We started from a 74-residue minibinder that sat with three helices against its target, a Roadblock/LAMTOR2 domain-containing protein from Candidatus Lokiarchaeota.

The starting binder: SLSLKTLFKLFLYVRAKNMSELIALKILDLFDERGAIDEFEDYFDEYLAQGGKYDFEGDEEGIDYEAAVEEVLA

The target: MDIEQLIPEFNAFQQEFPDFDLFIILASDGEVLYSSNPEKVNPEETRSLMHAWLKRESACMFGQKRYPILSWEPLQFAARNVKGKDALVGTITQSSYYLLAHLKAGAELAPAIGAIQLNRKFWKLI

Backbone model:
């Protein structure tokens, strides 16, 4: 995984899908391998989030907000903060990393559709 | 037509049955449309405090949750 080559790809993806405002690459134990905005990411939350995803728990915490989980599929993780109407989406990559992204409130994309777009773009890159 | 508590139980049912996230999102939209997001948050907080797993498959209140799903989708 070459982070310097990924940054332009995240920028291009965000230009195509401007409702995404945060990208994070995680190991399976929730270790942060990359973040597009480190100030928005709490490593304890990402460790608990990966546990919740893999163990099919009911909710996860991110940015001190609760996100009821709506899908635990490896290719289509989706969780929604109900009050704020923003979402977390995620997908596994070909090298078995986990790409997590935040979708702003008011996005027209359903979270699981956003996860599909992430997977389509980044499956072979990460 | 459905009470807020019944609508919340429907959300739990949909998640316990691993139905499409789109159905779950539609239920959340119904809470929002009724101005009841805070009530959803309170119900979900209470549910999580009781051990909250998505394992609700119905209760003895006589509600046909499968039919309610179809009504929400209509």
């Amino acid at each position: 995984m070459d982070i310097e080559q990924l940054i332009p790809e995240f920028n291009a993806f965000q230009q195509e899908f401007p409702d995404f405002d945060l990208f994070i690459i995680l190991a399976s134990d929730g270790e942060v391998l990359y973040s597009s905005n480190p100030e928005k990411v709490n490593p304890e939350e990402t460790r608990s989030l990966m546990h919740a995803w893999l163990k099919r728990e009911s909710a996860c915490m991110f940015g001190q907000k609760r996100y009821p989980i709506l899908s635990w599929e490896p290719l289509q993780f989706a969780a929604r903060n109900v009050k704020g109407k923003d979402a977390l989406v995620g997908t596994i990559t070909q090298s078995s990393y986990y790409l997590l992204a935040h979708l702003k409130a008011g996005a027209e994309l359903a979270p699981a559709i956003g996860a599909i777009q992430l997977n389509r773009k980044f499956w072979k890159l990460i | 037509s459905l009470s807020l508590k019944t609508l919340f139980k429907l959300f739990l049912y949909v998640r316990a049955k691993n139905m499409s996230e789109l159905i779950a999102l539609k239920i959340l939209d119904l809470f929002d449309e009724r101005g009841a997001i805070d009530e959803f948050e309170d119900y979900f907080d209470e549910y999580l405090a009781q051990g909250g797993k998505y394992d609700f498959e119905g209760d003895e209140e006589g509600i046909d949750y499968e039919a309610a799903v179809e009504e929400v989708l209509a």

Every structure and outcome here was predicted by a structural model, so take them as likely but unmeasured.

The binder's first two helices gathered F11, R15, E21 and L25 around the target's L70, while binder L28, I37 and F40 met the target's V82. On the third helix, F44 lay against target A59, R66 and P68. Binder acids paired with target bases: D32 with K85, D38 with K83, and both E41 and D45 with R66. Each mutant was made from the best binder so far, the incumbent.

The first mutant was L25F+D45N, and predicted affinity fell sharply. L25, in helix 2, had rested on target L70 and R80, and D45 had paired with target R66. Added bulk or lost charge could have been responsible, but no reliable binding arrangement emerged.

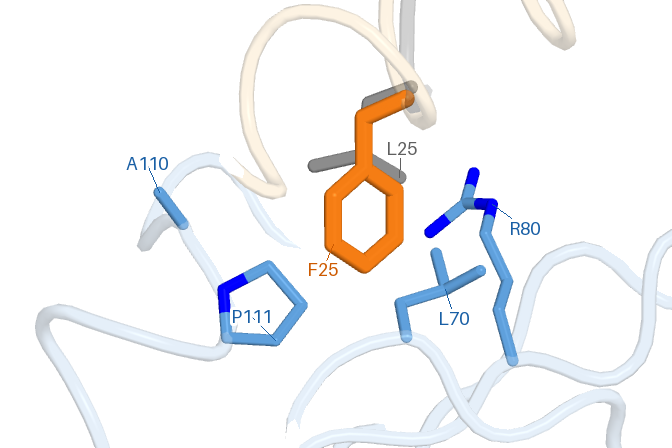
L25F near target L70 and R80, with the old side chain gray, the new one orange and target residues blue. Each close-up shows one of several predicted models, with close polar atoms joined by dashes; the description keeps to bonds found in a majority of the models.

E21V+L28Y+E41W also lowered predicted affinity greatly, and the binder could not be placed with confidence. E21 had touched target L70 and A112, and L28 target V82. Tryptophan could not keep E41's salt bridge to target R66, though that was only one possible cause.

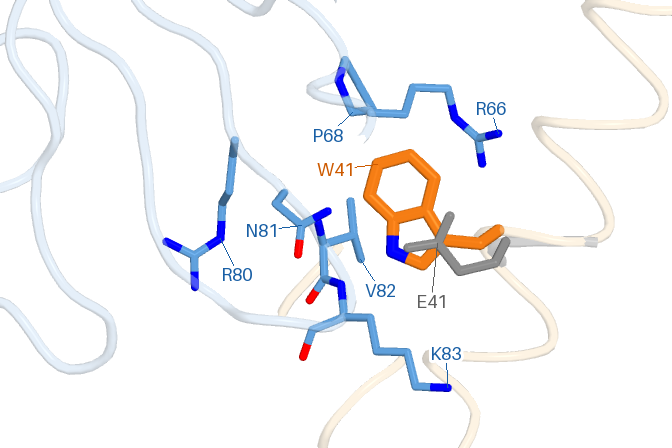
E41W laid onto the earlier pose, near target R66 and K83.

With D38W+F44Q+L48H, predicted affinity plunged, leaving the pose uncertain. These helix 3 substitutions removed the acid facing target K83 and put polar groups where two hydrophobic side chains had lain along target R66.

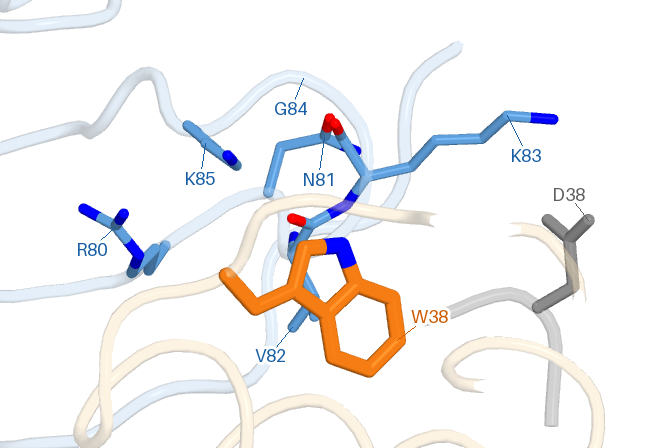
D38W laid onto the earlier pose, near target K83.

Then came E41D alone, and predicted affinity fell. Aspartate kept the charge but was one carbon shorter. The salt bridge to target R66 and the hydrogen bond to target K83's backbone both disappeared, suggesting that reach mattered here.

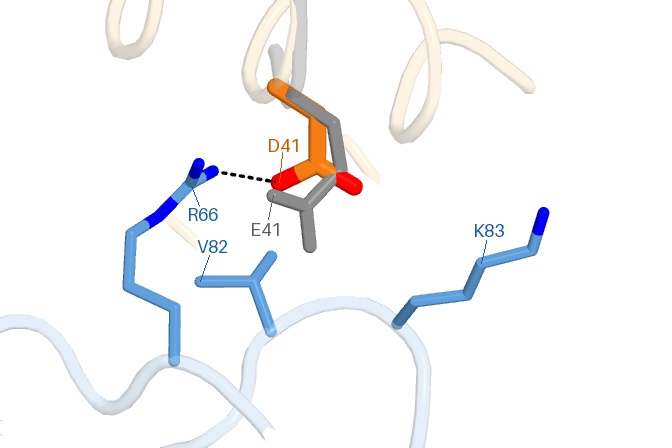
E41D beside target R66, V82 and K83.

E21R+L25M raised predicted affinity and became the incumbent. In helix 2, R21 left target L70 to lie against S71 and hydrogen-bond to Q76 and the backbone of A112. The flexible M25 kept leucine's contacts and added target P111. Binder R15 also shifted, trading its backbone partner on the target from L70 to S58 and I69. Either substitution might explain the gain.

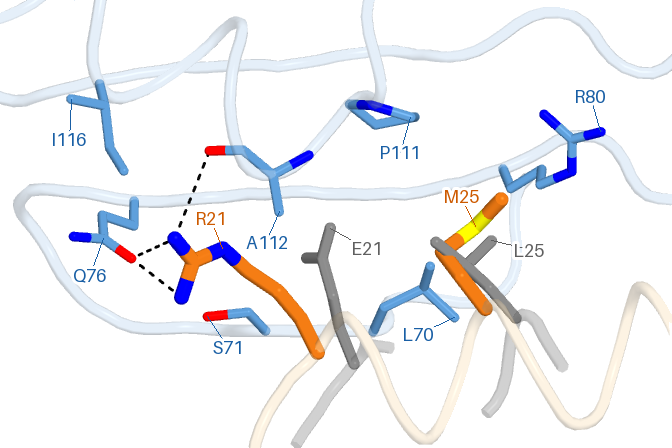
E21R+L25M among target L70, Q76, P111 and A112.

On that background, A16G+R21K+E41D cut predicted affinity steeply. Lysine lost both of arginine's hydrogen bonds, and binder N18 lost one to target R56. Glycine gave up a faint contact with that same arginine and may have loosened helix 1. Notice that this time D41 did reach target R66.

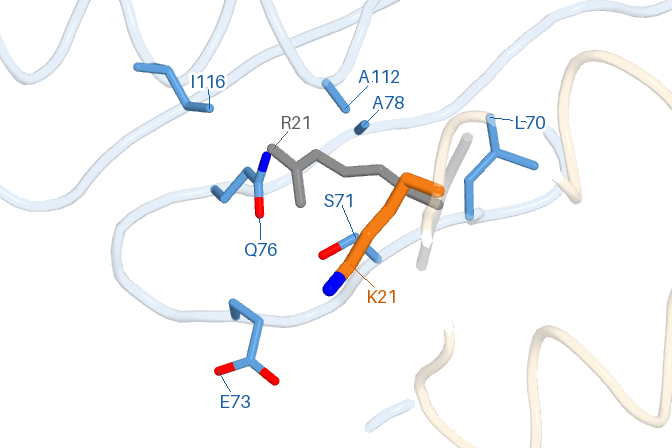
R21K near target S71, Q76 and A112.

L28Y+F40Y+F44Y produced a large fall in predicted affinity, with no dependable pose. L28 and F40 had covered target V82, and F44 the patch around target P68. Perhaps these sites had no room or partner for tyrosine's hydroxyl.

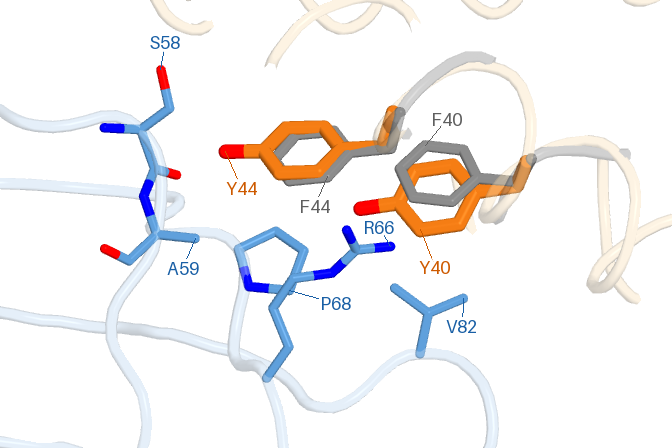
F40Y+F44Y laid onto the earlier pose, by target P68 and V82.

For F11L+D32N+D45S, predicted affinity again dropped far, and the placement was unresolved. The mutant removed a helix 1 ring from target L70 and neutralized acids facing target K85 and R66, so packing and charge could both have suffered.

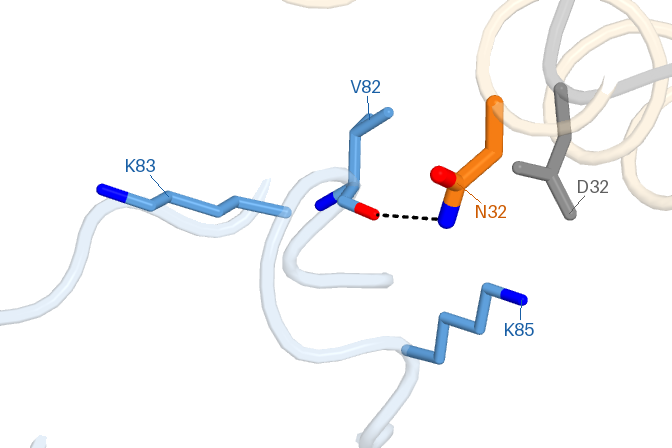
D32N near target K83 and K85.

N18L+A24G+Y47R sent predicted affinity far down as well. In the incumbent, loop residue N18 had hydrogen-bonded to target R56, A24 had touched target L70, and Y47 had hydrogen-bonded to target S58. Leucine's side chain offered no hydrogen bond and glycine had no side chain, but without a trustworthy pose the cause stayed open.

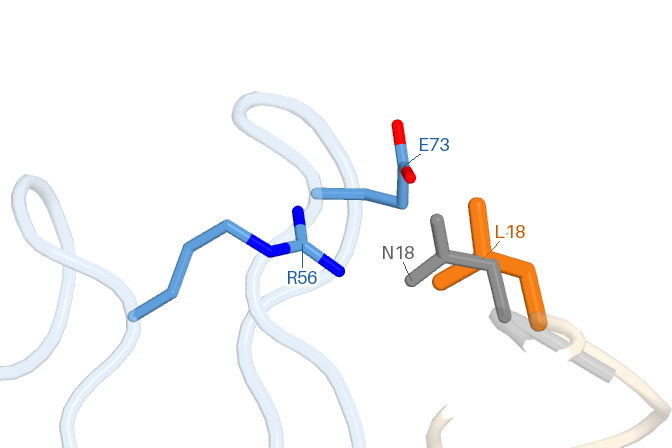
N18L near target R56 and E73.

Next was R21N+L28Y+E41D, with a steep fall in predicted affinity and no settled pose. It shortened the side chains that had reached target Q76 and R66, and enlarged the one beside target R80 and V82.

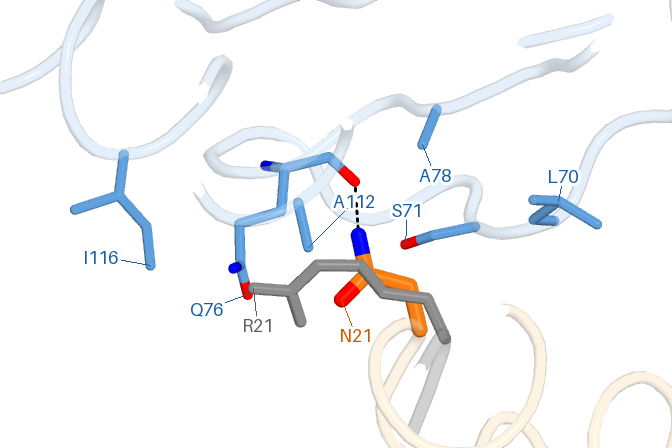
R21N near target Q76 and A112.

A16L+F40L lowered predicted affinity severely. L16 made no lasting contact, while L40 still touched target V82. Helix 1 contacts rearranged, however: F11 moved from target L70 to P68, and R15 returned to target L70, losing its bonds to S58 and I69. Modest substitutions had apparently reseated the binder.

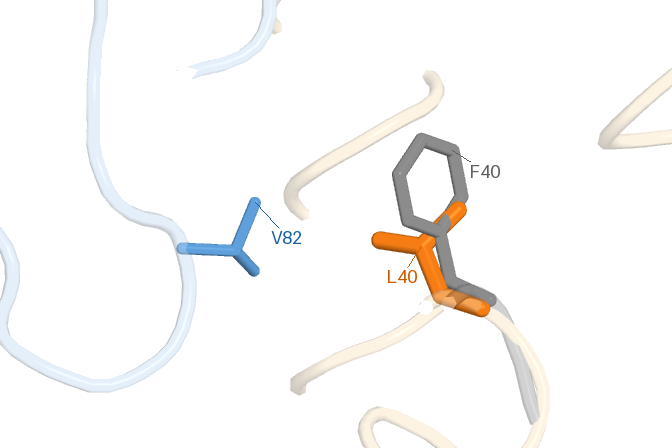
F40L beside target V82, with the old binder laid onto the new pose.

With A16E+D32E+I37D, predicted affinity rose, and we had a new incumbent. The longer E32 kept its salt bridge to target K85 and now lay against it too. D37, in helix 3, still touched target V82 and also paired with K85, while E16 only grazed target R56. Better charge pairing around that lysine seemed a plausible reason, though no substitution was isolated.

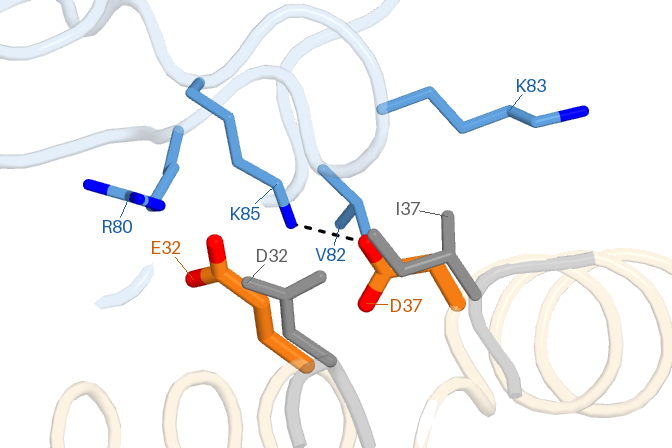
D32E+I37D around target V82 and K85.

R21V, by itself, lifted predicted affinity further and was carried forward. Valine gave up arginine's hydrogen bonds but nestled against target Q76, A78 and A112. Meanwhile binder R15 gained contacts with target S58 and L70. Compact nonpolar packing was apparently worth more here than hydrogen bonds from a long, flexible chain. Recall that V21 had appeared earlier alongside L28Y+E41W, which may have masked its value.

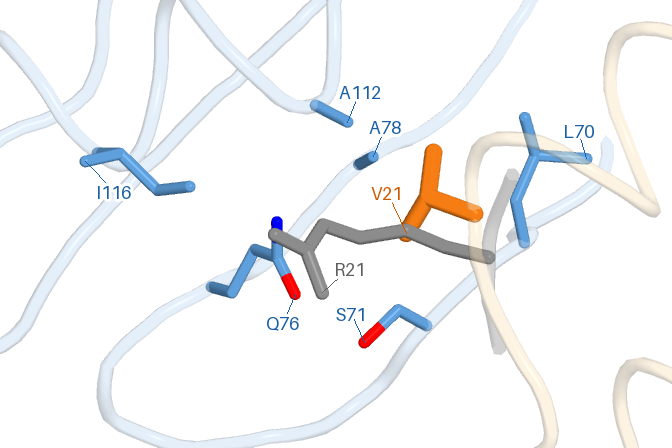
R21V among target Q76, A78 and A112.

D38N+F40S brought a large drop in predicted affinity and left no convincing pose. It removed a charge facing target K83 and the ring covering target V82, and either loss could have undermined helix 3's hold.

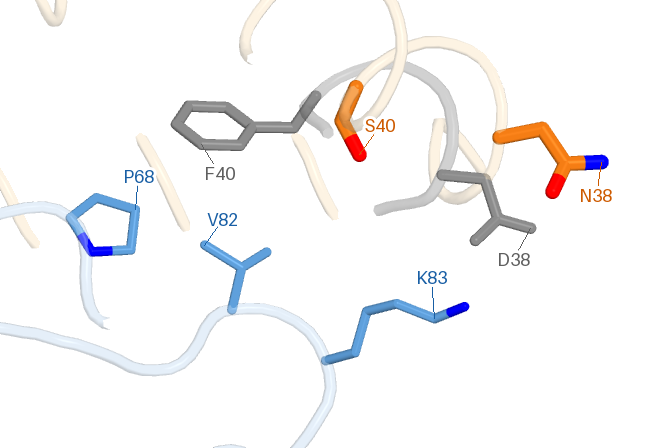
D38N+F40S laid onto the earlier pose, near target V82 and K83.

After E16D+V21T+F44M, predicted affinity fell. D16 stayed peripheral. The more polar threonine exchanged target Q76 and A78 for L70 and S71, while M44 kept target R66 and P68 but lost S58 and A59. The ring seemed to cover that patch better.

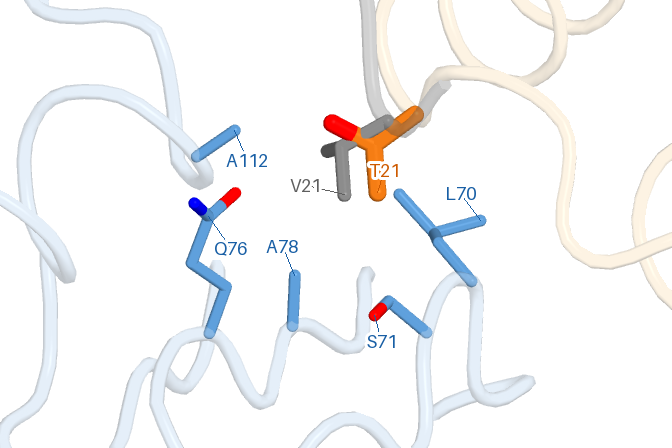
V21T near target L70, S71 and A112.

E16D+L22M left predicted affinity essentially unchanged, so the incumbent stayed. D16's backbone hydrogen-bonded to target R56, and M22, in helix 2, lost leucine's contact with target A112. Either both effects were small or they cancelled.

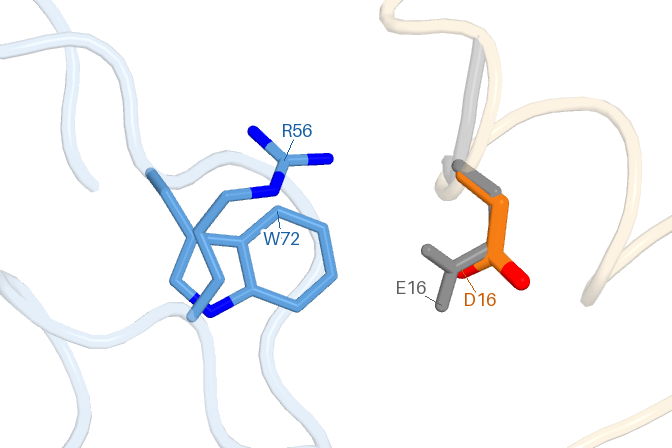
E16D near target R56 and W72.

V21E+D37V+D42K reduced predicted affinity. E21 touched target P111 and A112 but left Q76 and A78, and binder R15 lost the contacts gained with valine. V37 could not form a salt bridge with target K85, and position 42 stayed off the interface. Undoing those earlier gains probably contributed.

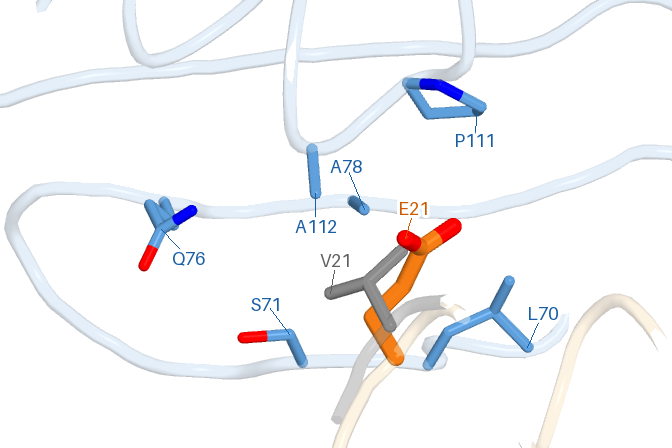
V21E near target A78, P111 and A112.

E41W, now on its own, made predicted affinity plummet, and the binder had no reliable placement. Glutamate had paired with target R66 and leaned on K83. Lost charge, excess bulk or both could explain why tryptophan was so much less suitable.

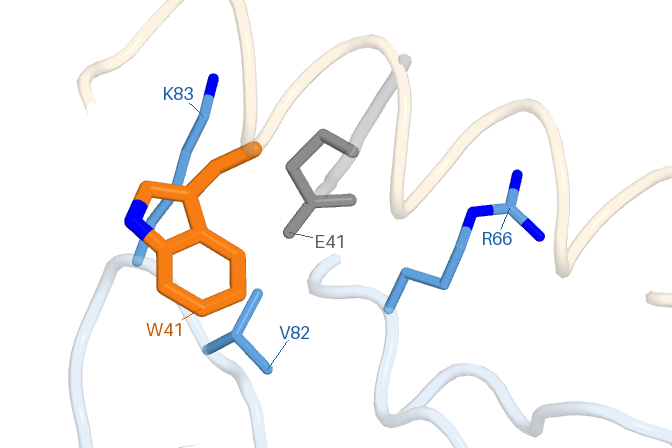
E41W beside target R66, V82 and K83.

With M25L+F44L+L48A, predicted affinity fell heavily. L25 retained methionine's contacts, but L44 lost target S58 and A59, just as M44 had, and A48 gave up a light touch on target S58 and R66. Binder N18 also lost its bond to target R56. Thinner packing along helix 3 was a reasonable suspect.

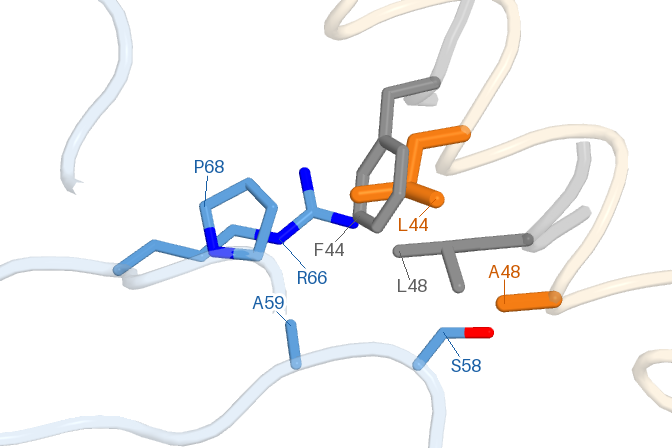
F44L+L48A against target S58, A59, R66 and P68.

So the best design carried A16E+E21V+L25M+D32E+I37D, with a confidently modelled interface and predicted affinity far above the start.

Its sequence: SLSLKTLFKLFLYVREKNMSVLIAMKILDLFEERGADDEFEDYFDEYLAQGGKYDFEGDEEGIDYEAAVEEVLA

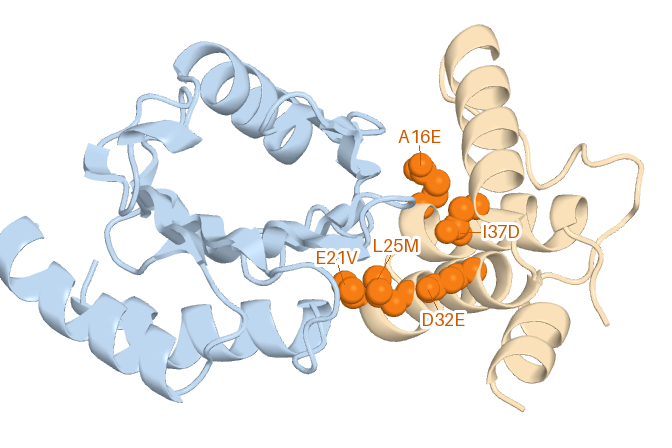
The final complex, with the target pale blue, the binder pale orange and side chains changed from the start as orange spheres.

What did this target want from a binder? The predictions favored acids facing its basic residues: binder E32 and D37 at target K85, D38 at K83, and E41 and D45 at R66. Beside those they favored nonpolar packing, with binder F11, A24 and M25 around target L70, a compact V21 by target A78 and A112, F40 on target V82, and F44 across target S58, A59, R66 and P68. Binder R15, N18 and Y47 supplied hydrogen bonds.

The cleanest evidence came from single substitutions, which favored valine over arginine at binder position 21, and glutamate over a shorter acid or a bulky ring at 41. More tentatively, because the substitutions came in groups, the predictions argued against neutralizing the binder's interface acids, putting tyrosine at 28, or replacing the phenylalanines at 40 and 44.